Interviewer: The target is a nucleotidyltransferase domain-containing protein from Methanosarcinales, possibly just one domain of it: MPEPPAPMQDKSVKTTELEPLPKGWEVVMYLKKVIRSLEIEAYKIFIFGSRARGESTVRSDYDFLILIKEKIDFEKKREVIRAVRRRMSERLIPVDMFIISTEEFEKYRTIVGNIVYSASREGIEI

The starting binder is a nanobody: QVQLQESGGGLVQAGGSLRLSCAASEHTERVLKYGWFRQAPGKEREFVAAIGVYMGITYYADSVKGRFTISRDNAKRTQYLQMSSLKPEDTAVYYCAARELDLDYTRPENVDYWGQGTQVTVSS

A model of the two together, with the target as the first chain:
């Protein structure tokens, strides 16, 4: 009788042909590399959500808020976020990401229900 | 795999102008920066110019600033190097370059895809 298969996200299923699933610090370093390569000058980057609250599982999304000094137009922002998510998903890293200017951050961080409000209260600067 | 095809090289008199083009194949979604390098006989390949795909920020080697302009038409998957005020020392094979990720865009070893090169010769 064959042994049970490794858990779906276990490195043993994919590591002979693919990079191992990254650890949290490797995820952050890779995200920063991707952001820099896209020419996004991040002023601050926060992780929030379940991983910031200590409630995450191995399958939990990484929730990132990227704070920039100069606003990026909406269409360009969408393209950049899609590019980041594509690169992260190629390494099996599920990411939710938000890019907001410092002006927008100050405006929204006091609005209950806004994602910026949540990130500003529980976020961990990385 | 991304394939790059240069065109537009040739012979030109000093002080003249030339425009190089580089067309990229399909499946370029992973490319974040395009650029040009050049190599003169007996010398190492050196950085000339680069342009970011999404933000369009341009970068130039000091030796070409003010004389060369890089631009890109995303719809045509084509980048251009407009060269003006050409000097004999600009004579080289010019290579189109593409990068998926980059910490230092000026180093040839960080390039992921190269074109075949196109000769530019500037006569005095």
């Amino acid at each position: 009788m064959p042994e049970p298969p490794a858990p779906m996200q276990d490195k043993s299923v994919k590591t002979t042909e693919l990079e191992p699933l990254p650890k949290g610090w490797e995820v952050v370093m890779y995200l920063k590399k991707v952001i820099r390569s896209l020419e996004i000058e991040a002023y601050k980057i926060f992780i929030f959500g379940s991983r910031a609250r200590g409630e995450s599982t191995v399958r939990s999304d990484y929730d990132f808020l990227i704070l920039i000094k100069e606003k990026i137009d909406f269409e360009k922002k969408r393209e950049v976020i899609r590019a980041v998510r594509r690169r992260m998903s190629e390494r099996l890293i599920p990411v939710d990401m938000f890019i907001i200017s410092t002006e927008e951050f100050e405006k929204y961080r006091t609005i209950v229900g806004n994602i910026v409000y949540s990130a500003s209260r529980e976020g961990i600067e990385i | 795999q991304v394939q790059l095809q240069e065109s537009g090289g040739g012979l030109v008199q000093a002080g003249g102008s030339l425009r190089l083009s580089c067309a990229a194949s399909e499946h370029t979604e992973r490319v974040l920066k395009y650029g040009w390098f050049r190599q003169a006989p007996g010398k190492e390949r050196e950085f000339v110019a680069a342009i970011g795909v999404y933000m369009g920020i341009t970068y130039y080697a000091d030796s070409v600033k003010g004389r060369f302009t890089i631009s890109r038409d995303n719809a045509k998957r084509t980048q251009y190097l407009q060269m003006s005020s050409l000097k004999p020392e600009d004579t080289a094979v010019y290579y189109c370059a593409a990068r998926e990720l980059d910490l230092d865009y000026t180093r040839p070893e960080n390039v992921d895809y190269w074109g075949q090169g196109t000769q530019v010769t500037v006569s005095s």

Where do they meet?

Designer: At a mostly helical site, including target Ser37, Leu38 and a stretch from Lys76 to Glu90, with Glu39 and Ile40 in a loop. The nanobody, numbered sequentially, uses all three CDR loops. Every structure and binding outcome here is a computed prediction, with nothing measured.

Interviewer: In the first round, is L101R deleterious to binding?

Designer: No, it is predicted to be advantageous. The binder's Leu101, in CDR3, rests against target Tyr30, Lys33 and Val34, whereas arginine finds no stable partner. A few CDR1 contacts disappear too, so the contacts don't explain the gain. This becomes the incumbent, the best design so far, on which further replacements are made.

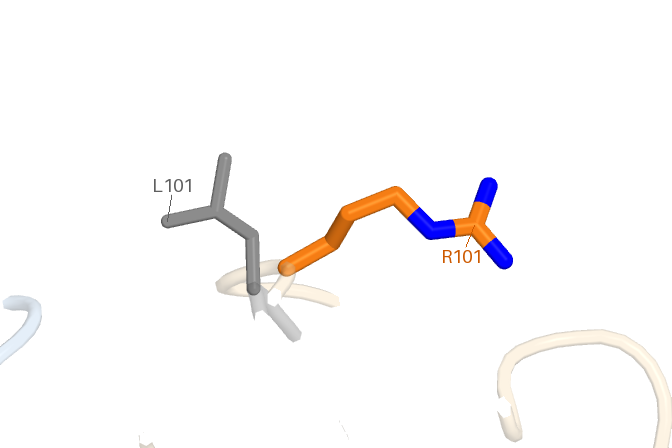
L101R, with the old binder laid onto the new pose and no target residue near enough to draw; close-ups show old side chains gray, new ones orange and target residues blue. These views use one predicted model apiece and draw its polar contacts as dashes; the text counts only contacts that most of the models share.

Interviewer: After V53K+I57K+R99I, does the binder bind more or less avidly?

Designer: More avidly, the prediction suggests. In CDR2, Val53 has no lasting contact, while lysine there grazes target Glu79. Lys57 lies against target Glu39, as isoleucine did. Position 99 in CDR3 has no steady contact either way, and the binder's Glu29 regains target Arg86. Positive charge near two glutamates plausibly helps, but no single replacement can take the credit. All three join the incumbent.

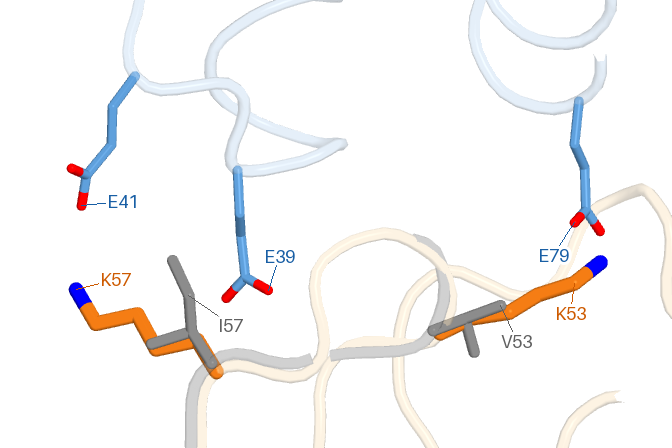
I57K and V53K with target Glu39, Glu41 and Glu79.

Interviewer: Is E29Y+K33R+D102N a help, a hindrance or neither?

Designer: A predicted hindrance, so the incumbent stays. In CDR1, Tyr29 keeps glutamate's contact with target Arg86 and adds a backbone hydrogen bond to Arg87. The binder's Lys33 forms a salt bridge with target Glu39, which arginine preserves. In CDR3, Asn102 sits against target Ser37 like the aspartate before it. The contacts don't account for the decline, though removing two negative charges may matter at a site containing arginines.

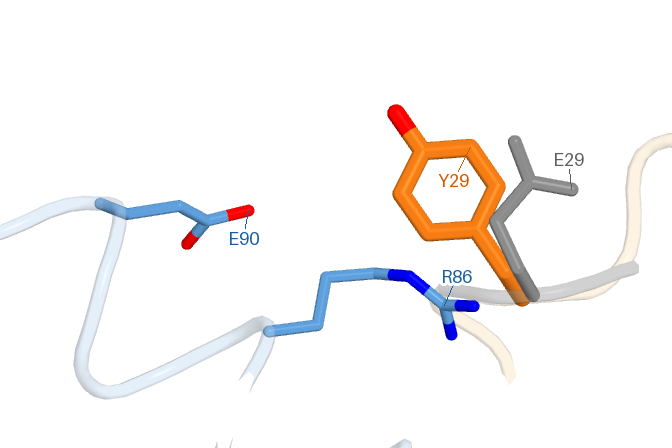
E29Y with target Arg86 and Glu90.

Interviewer: Does Y54A improve binding, or is it a liability?

Designer: It's a large predicted liability. The binder's Tyr54, in CDR2, nestles against target Leu38, Glu79, Val80 and Ala83. Alanine reaches only Leu38, and neighbouring Met55 loses target Glu39. New contacts elsewhere, including backbone hydrogen bonds to target Arg87, don't compensate. I infer that the broad ring covers a largely nonpolar patch that a methyl group cannot.

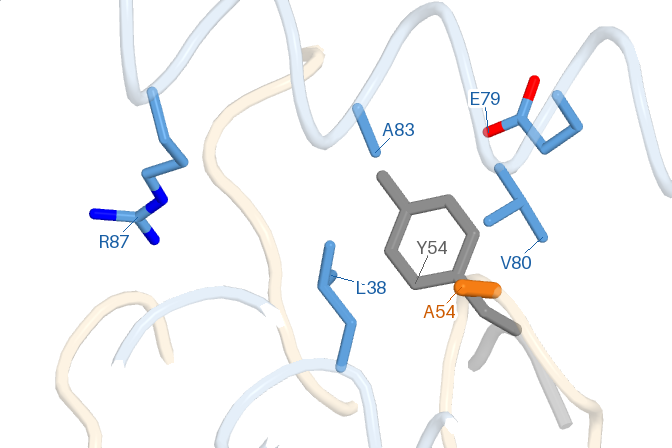
Y54A with target Leu38, Glu79, Val80, Ala83 and Arg87.

Interviewer: Does binding get worse or better with E29N+R30K+G52Y?

Designer: Far worse, by the prediction. In the incumbent, Glu29 leans on target Arg86, Arg30 forms a salt bridge with target Glu90, and Gly52 in CDR2 just brushes target Glu39. The variant has no reliable placement, so its contacts can't be read. Swapping glycine for a bulky ring could cause crowding, but this round can't separate the three replacements.

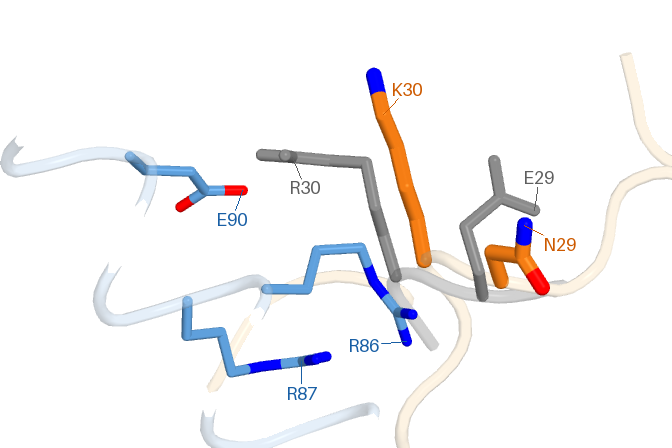
E29N and R30K with target Arg86, Arg87 and Glu90.

Interviewer: What verdict would you give G52T?

Designer: Strongly unfavourable; predicted binding falls sharply. This replacement alone, at the glycine skimming target Glu39, leaves the binder without a convincing pose. There may be little room for a side chain, or CDR2 may need a backbone shape that glycine permits. Either would also fit the result with tyrosine here.

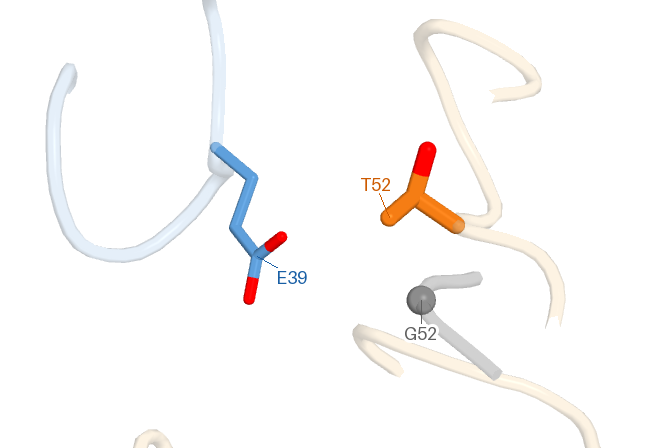
G52T with target Glu39.

Interviewer: Is Y59A deleterious?

Designer: No, it is predicted to be neutral. The binder's Tyr59, in CDR2, lies against target Glu39 and hydrogen-bonds to it. Alanine gives up both interactions, while Tyr54 gains a backbone hydrogen bond to target Lys76. Perhaps Glu39 is already well served by the binder's Lys33 and Lys57. With no gain, the incumbent keeps its tyrosine.

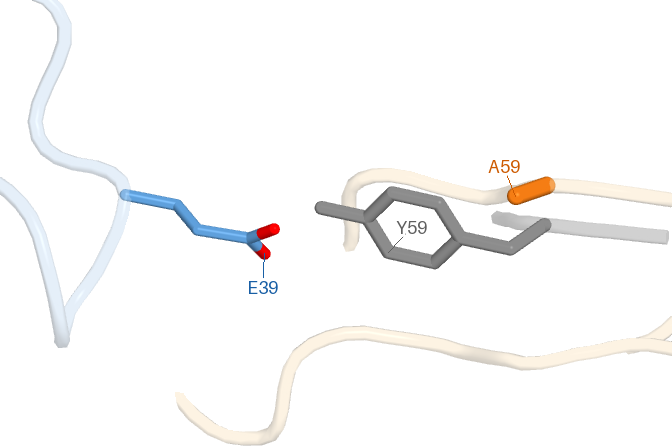
Y59A with target Glu39.

Interviewer: With L32H+G52Y+D102W, is binding more or less avid?

Designer: Much less avid, in the model. The binder's Leu32, in CDR1, and Asp102 both touch target Ser37, and Gly52 sits by target Glu39. With rings at all three positions, no dependable arrangement emerges. Losing the glycine could be enough, given the threonine result, so histidine and tryptophan can't be judged individually.

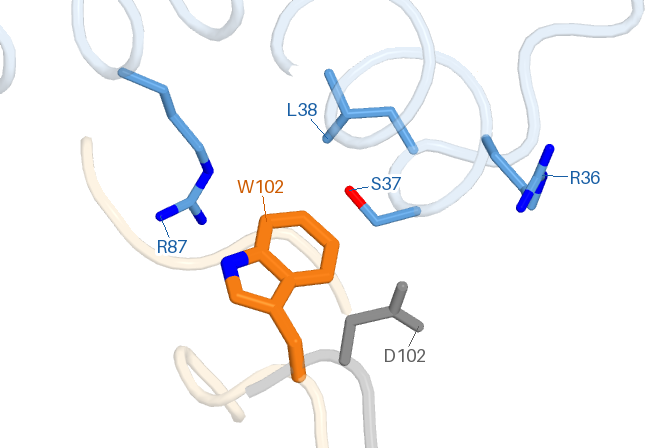
D102W with target Arg36, Ser37, Leu38 and Arg87.

Interviewer: Your verdict on E29D: help, hindrance or neither?

Designer: Neither, really, as computed. Aspartate is shorter than glutamate but keeps the negative charge and still meets target Arg86. Elsewhere, the binder's Met55 picks up target Ile40. The exact reach of the acid at position 29 seems unimportant, and the incumbent is unchanged.

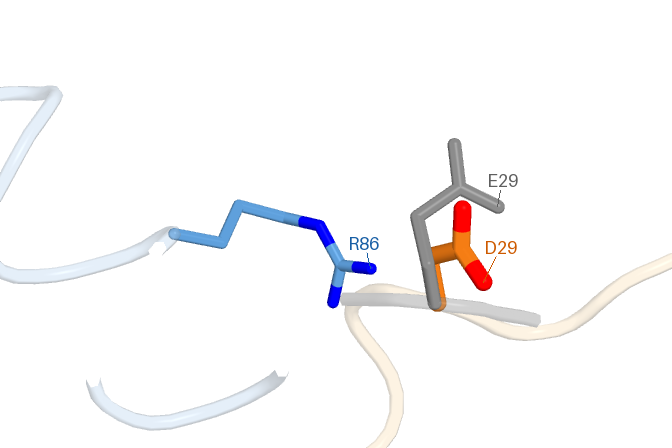
E29D with target Arg86.

Interviewer: Is Y54H+K57R+D102N an improvement or a liability?

Designer: A severe liability, the model suggests. The incumbent has Tyr54 on the patch around target Leu38 and Val80, Lys57 against target Glu39, and Asp102 against target Ser37. The variant cannot be placed with confidence. Histidine is smaller and more polar than tyrosine, making it a suspect after the alanine result, but its effect isn't isolated.

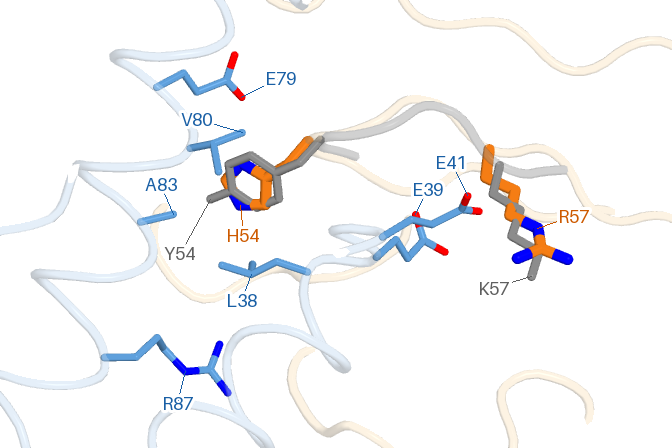
Y54H and K57R with target Leu38, Glu39, Glu41, Glu79, Val80, Ala83 and Arg87.

Interviewer: Is binding worse or better with Y59N?

Designer: Most likely neither; the prediction hardly moves. Asparagine can form hydrogen bonds, but it is shorter than tyrosine and doesn't hold on to target Glu39. The binder's Met55 again gains target Ile40. Together with alanine, this suggests that Tyr59's hydrogen bond is dispensable. The incumbent stands.

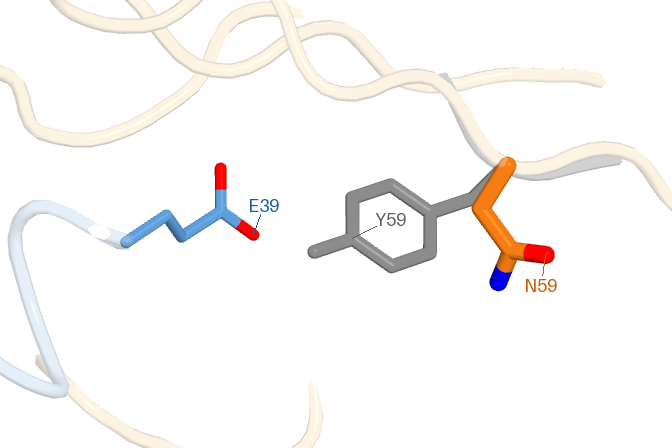
Y59N with target Glu39.

Interviewer: What is your verdict on Y54R?

Designer: Very unfavourable; expected binding drops steeply. Tyrosine's fit against target Leu38, Glu79, Val80 and Ala83 gives way to no trustworthy pose at all. Arginine is large and could in principle pair with Glu79, but its flexible, charged side chain probably suits the nonpolar surface poorly. Size alone seems insufficient here.

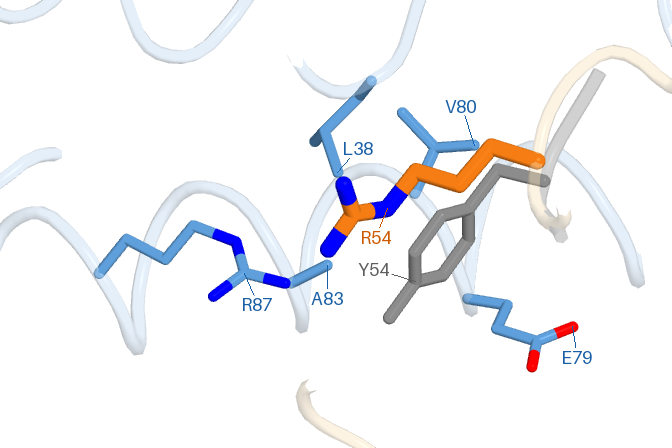
Y54R, laid onto the earlier design's pose, with target Leu38, Glu79, Val80, Ala83 and Arg87.

Interviewer: Is R30N+M55Y+K57H deleterious?

Designer: Yes, it is predicted to be highly deleterious. Asn30 trades the salt bridge with target Glu90 for a hydrogen bond to Arg86 and a backbone one to Arg87. In CDR2, Met55 lies against target Glu39 and Lys76, whereas tyrosine touches Ile40 and Val80. His57 keeps target Glu39 and adds a hydrogen bond to Glu41. New hydrogen bonds evidently don't guarantee improvement. Lost positive charge or altered packing could be responsible, but I can't single out a replacement.

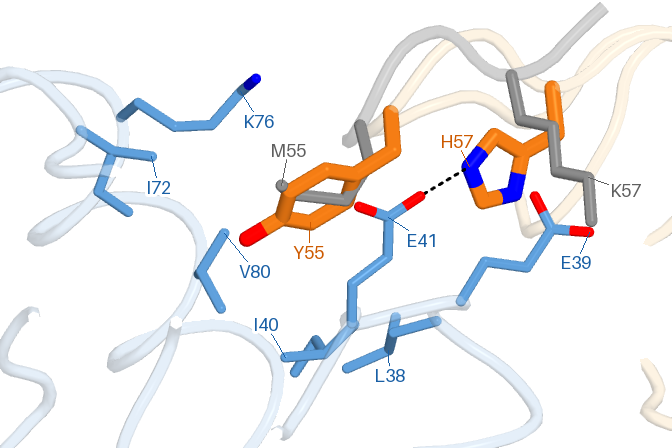
M55Y and K57H with target Leu38, Glu39, Ile40, Glu41, Ile72, Lys76 and Val80.

Interviewer: After R30L, does the binder hold on more or less avidly?

Designer: Apparently neither; predicted binding looks unchanged. Leucine cannot form arginine's salt bridge with target Glu90 and only skims Arg86, Arg87 and Glu90, while the binder's Met55 gains target Ile40. The bridge may be worth little, perhaps because the nearby target arginines offset the attraction. Its loss alone probably doesn't explain the previous round. The incumbent remains.

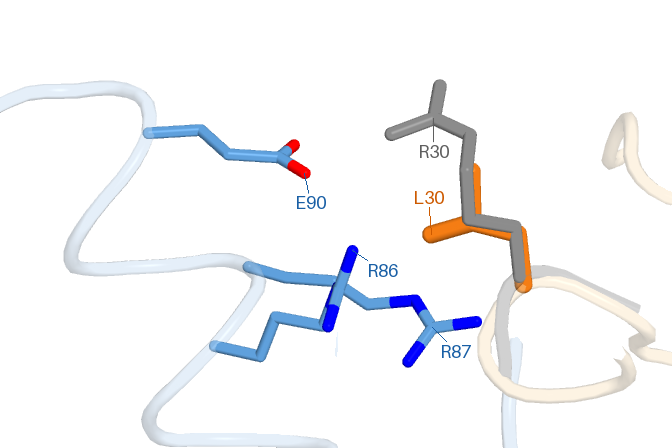
R30L with target Arg86, Arg87 and Glu90.

Interviewer: Would you call R30P+M55V+Y59N a help, a hindrance or neither?

Designer: A major hindrance, as modelled. Pro30 loses the bridge to target Glu90 and scarcely reaches Arg87. Val55 contacts target Ile40 instead of Glu39 and Lys76. Asn59 lets go of target Glu39, although the binder's Lys33 packs against it. Since Y59N alone is neutral, suspicion falls on proline constraining CDR1, valine lacking methionine's reach, or the combination.

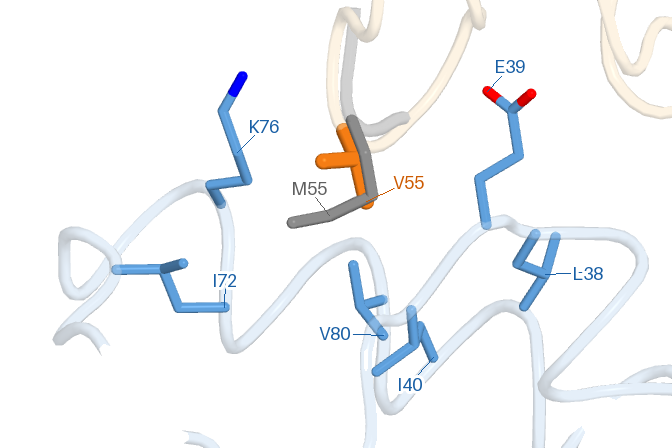
M55V with target Leu38, Glu39, Ile40, Ile72, Lys76 and Val80.

Interviewer: Which design comes out best overall?

Designer: The incumbent from round two, carrying V53K+I57K+R99I+L101R. It is predicted to bind far better than the starting nanobody, with moderate confidence in the modelled interface. Its sequence is: QVQLQESGGGLVQAGGSLRLSCAASEHTERVLKYGWFRQAPGKEREFVAAIGKYMGKTYYADSVKGRFTISRDNAKRTQYLQMSSLKPEDTAVYYCAAIERDLDYTRPENVDYWGQGTQVTVSS

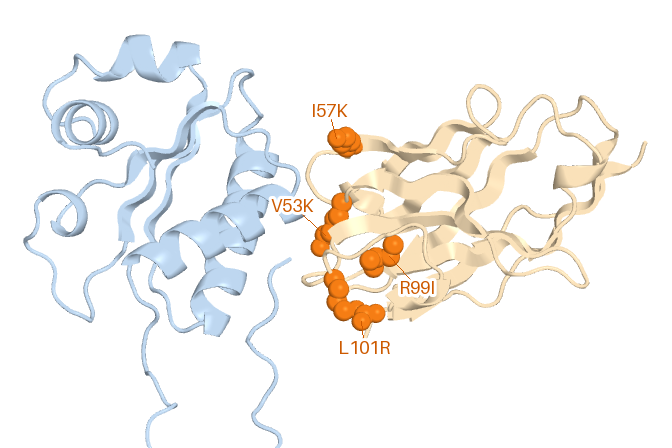
The final complex, with the target pale blue, the binder pale orange and side chains that differ from the start as orange spheres.

Interviewer: So what does this target want from a binder?

Designer: The predictions most clearly favour two CDR2 residues: tyrosine at 54, covering target Leu38, Glu79, Val80 and Ala83, and glycine at 52, beside target Glu39. They also favour a design with lysines at binder positions 33, 53 and 57 near those glutamates, and methionine at 55 against target Glu39 and Lys76, though none of these is tested alone. Arginine is preferred over leucine at 101, for reasons the contacts don't reveal.

Binder Leu32 and Asp102 meet target Ser37, but their individual importance is unresolved. Elsewhere there is latitude: either acid serves at 29, leucine is tolerated at 30, and alanine or asparagine at 59. What the predictions argue against is adding a side chain at 52, or exchanging Tyr54 for something small or charged.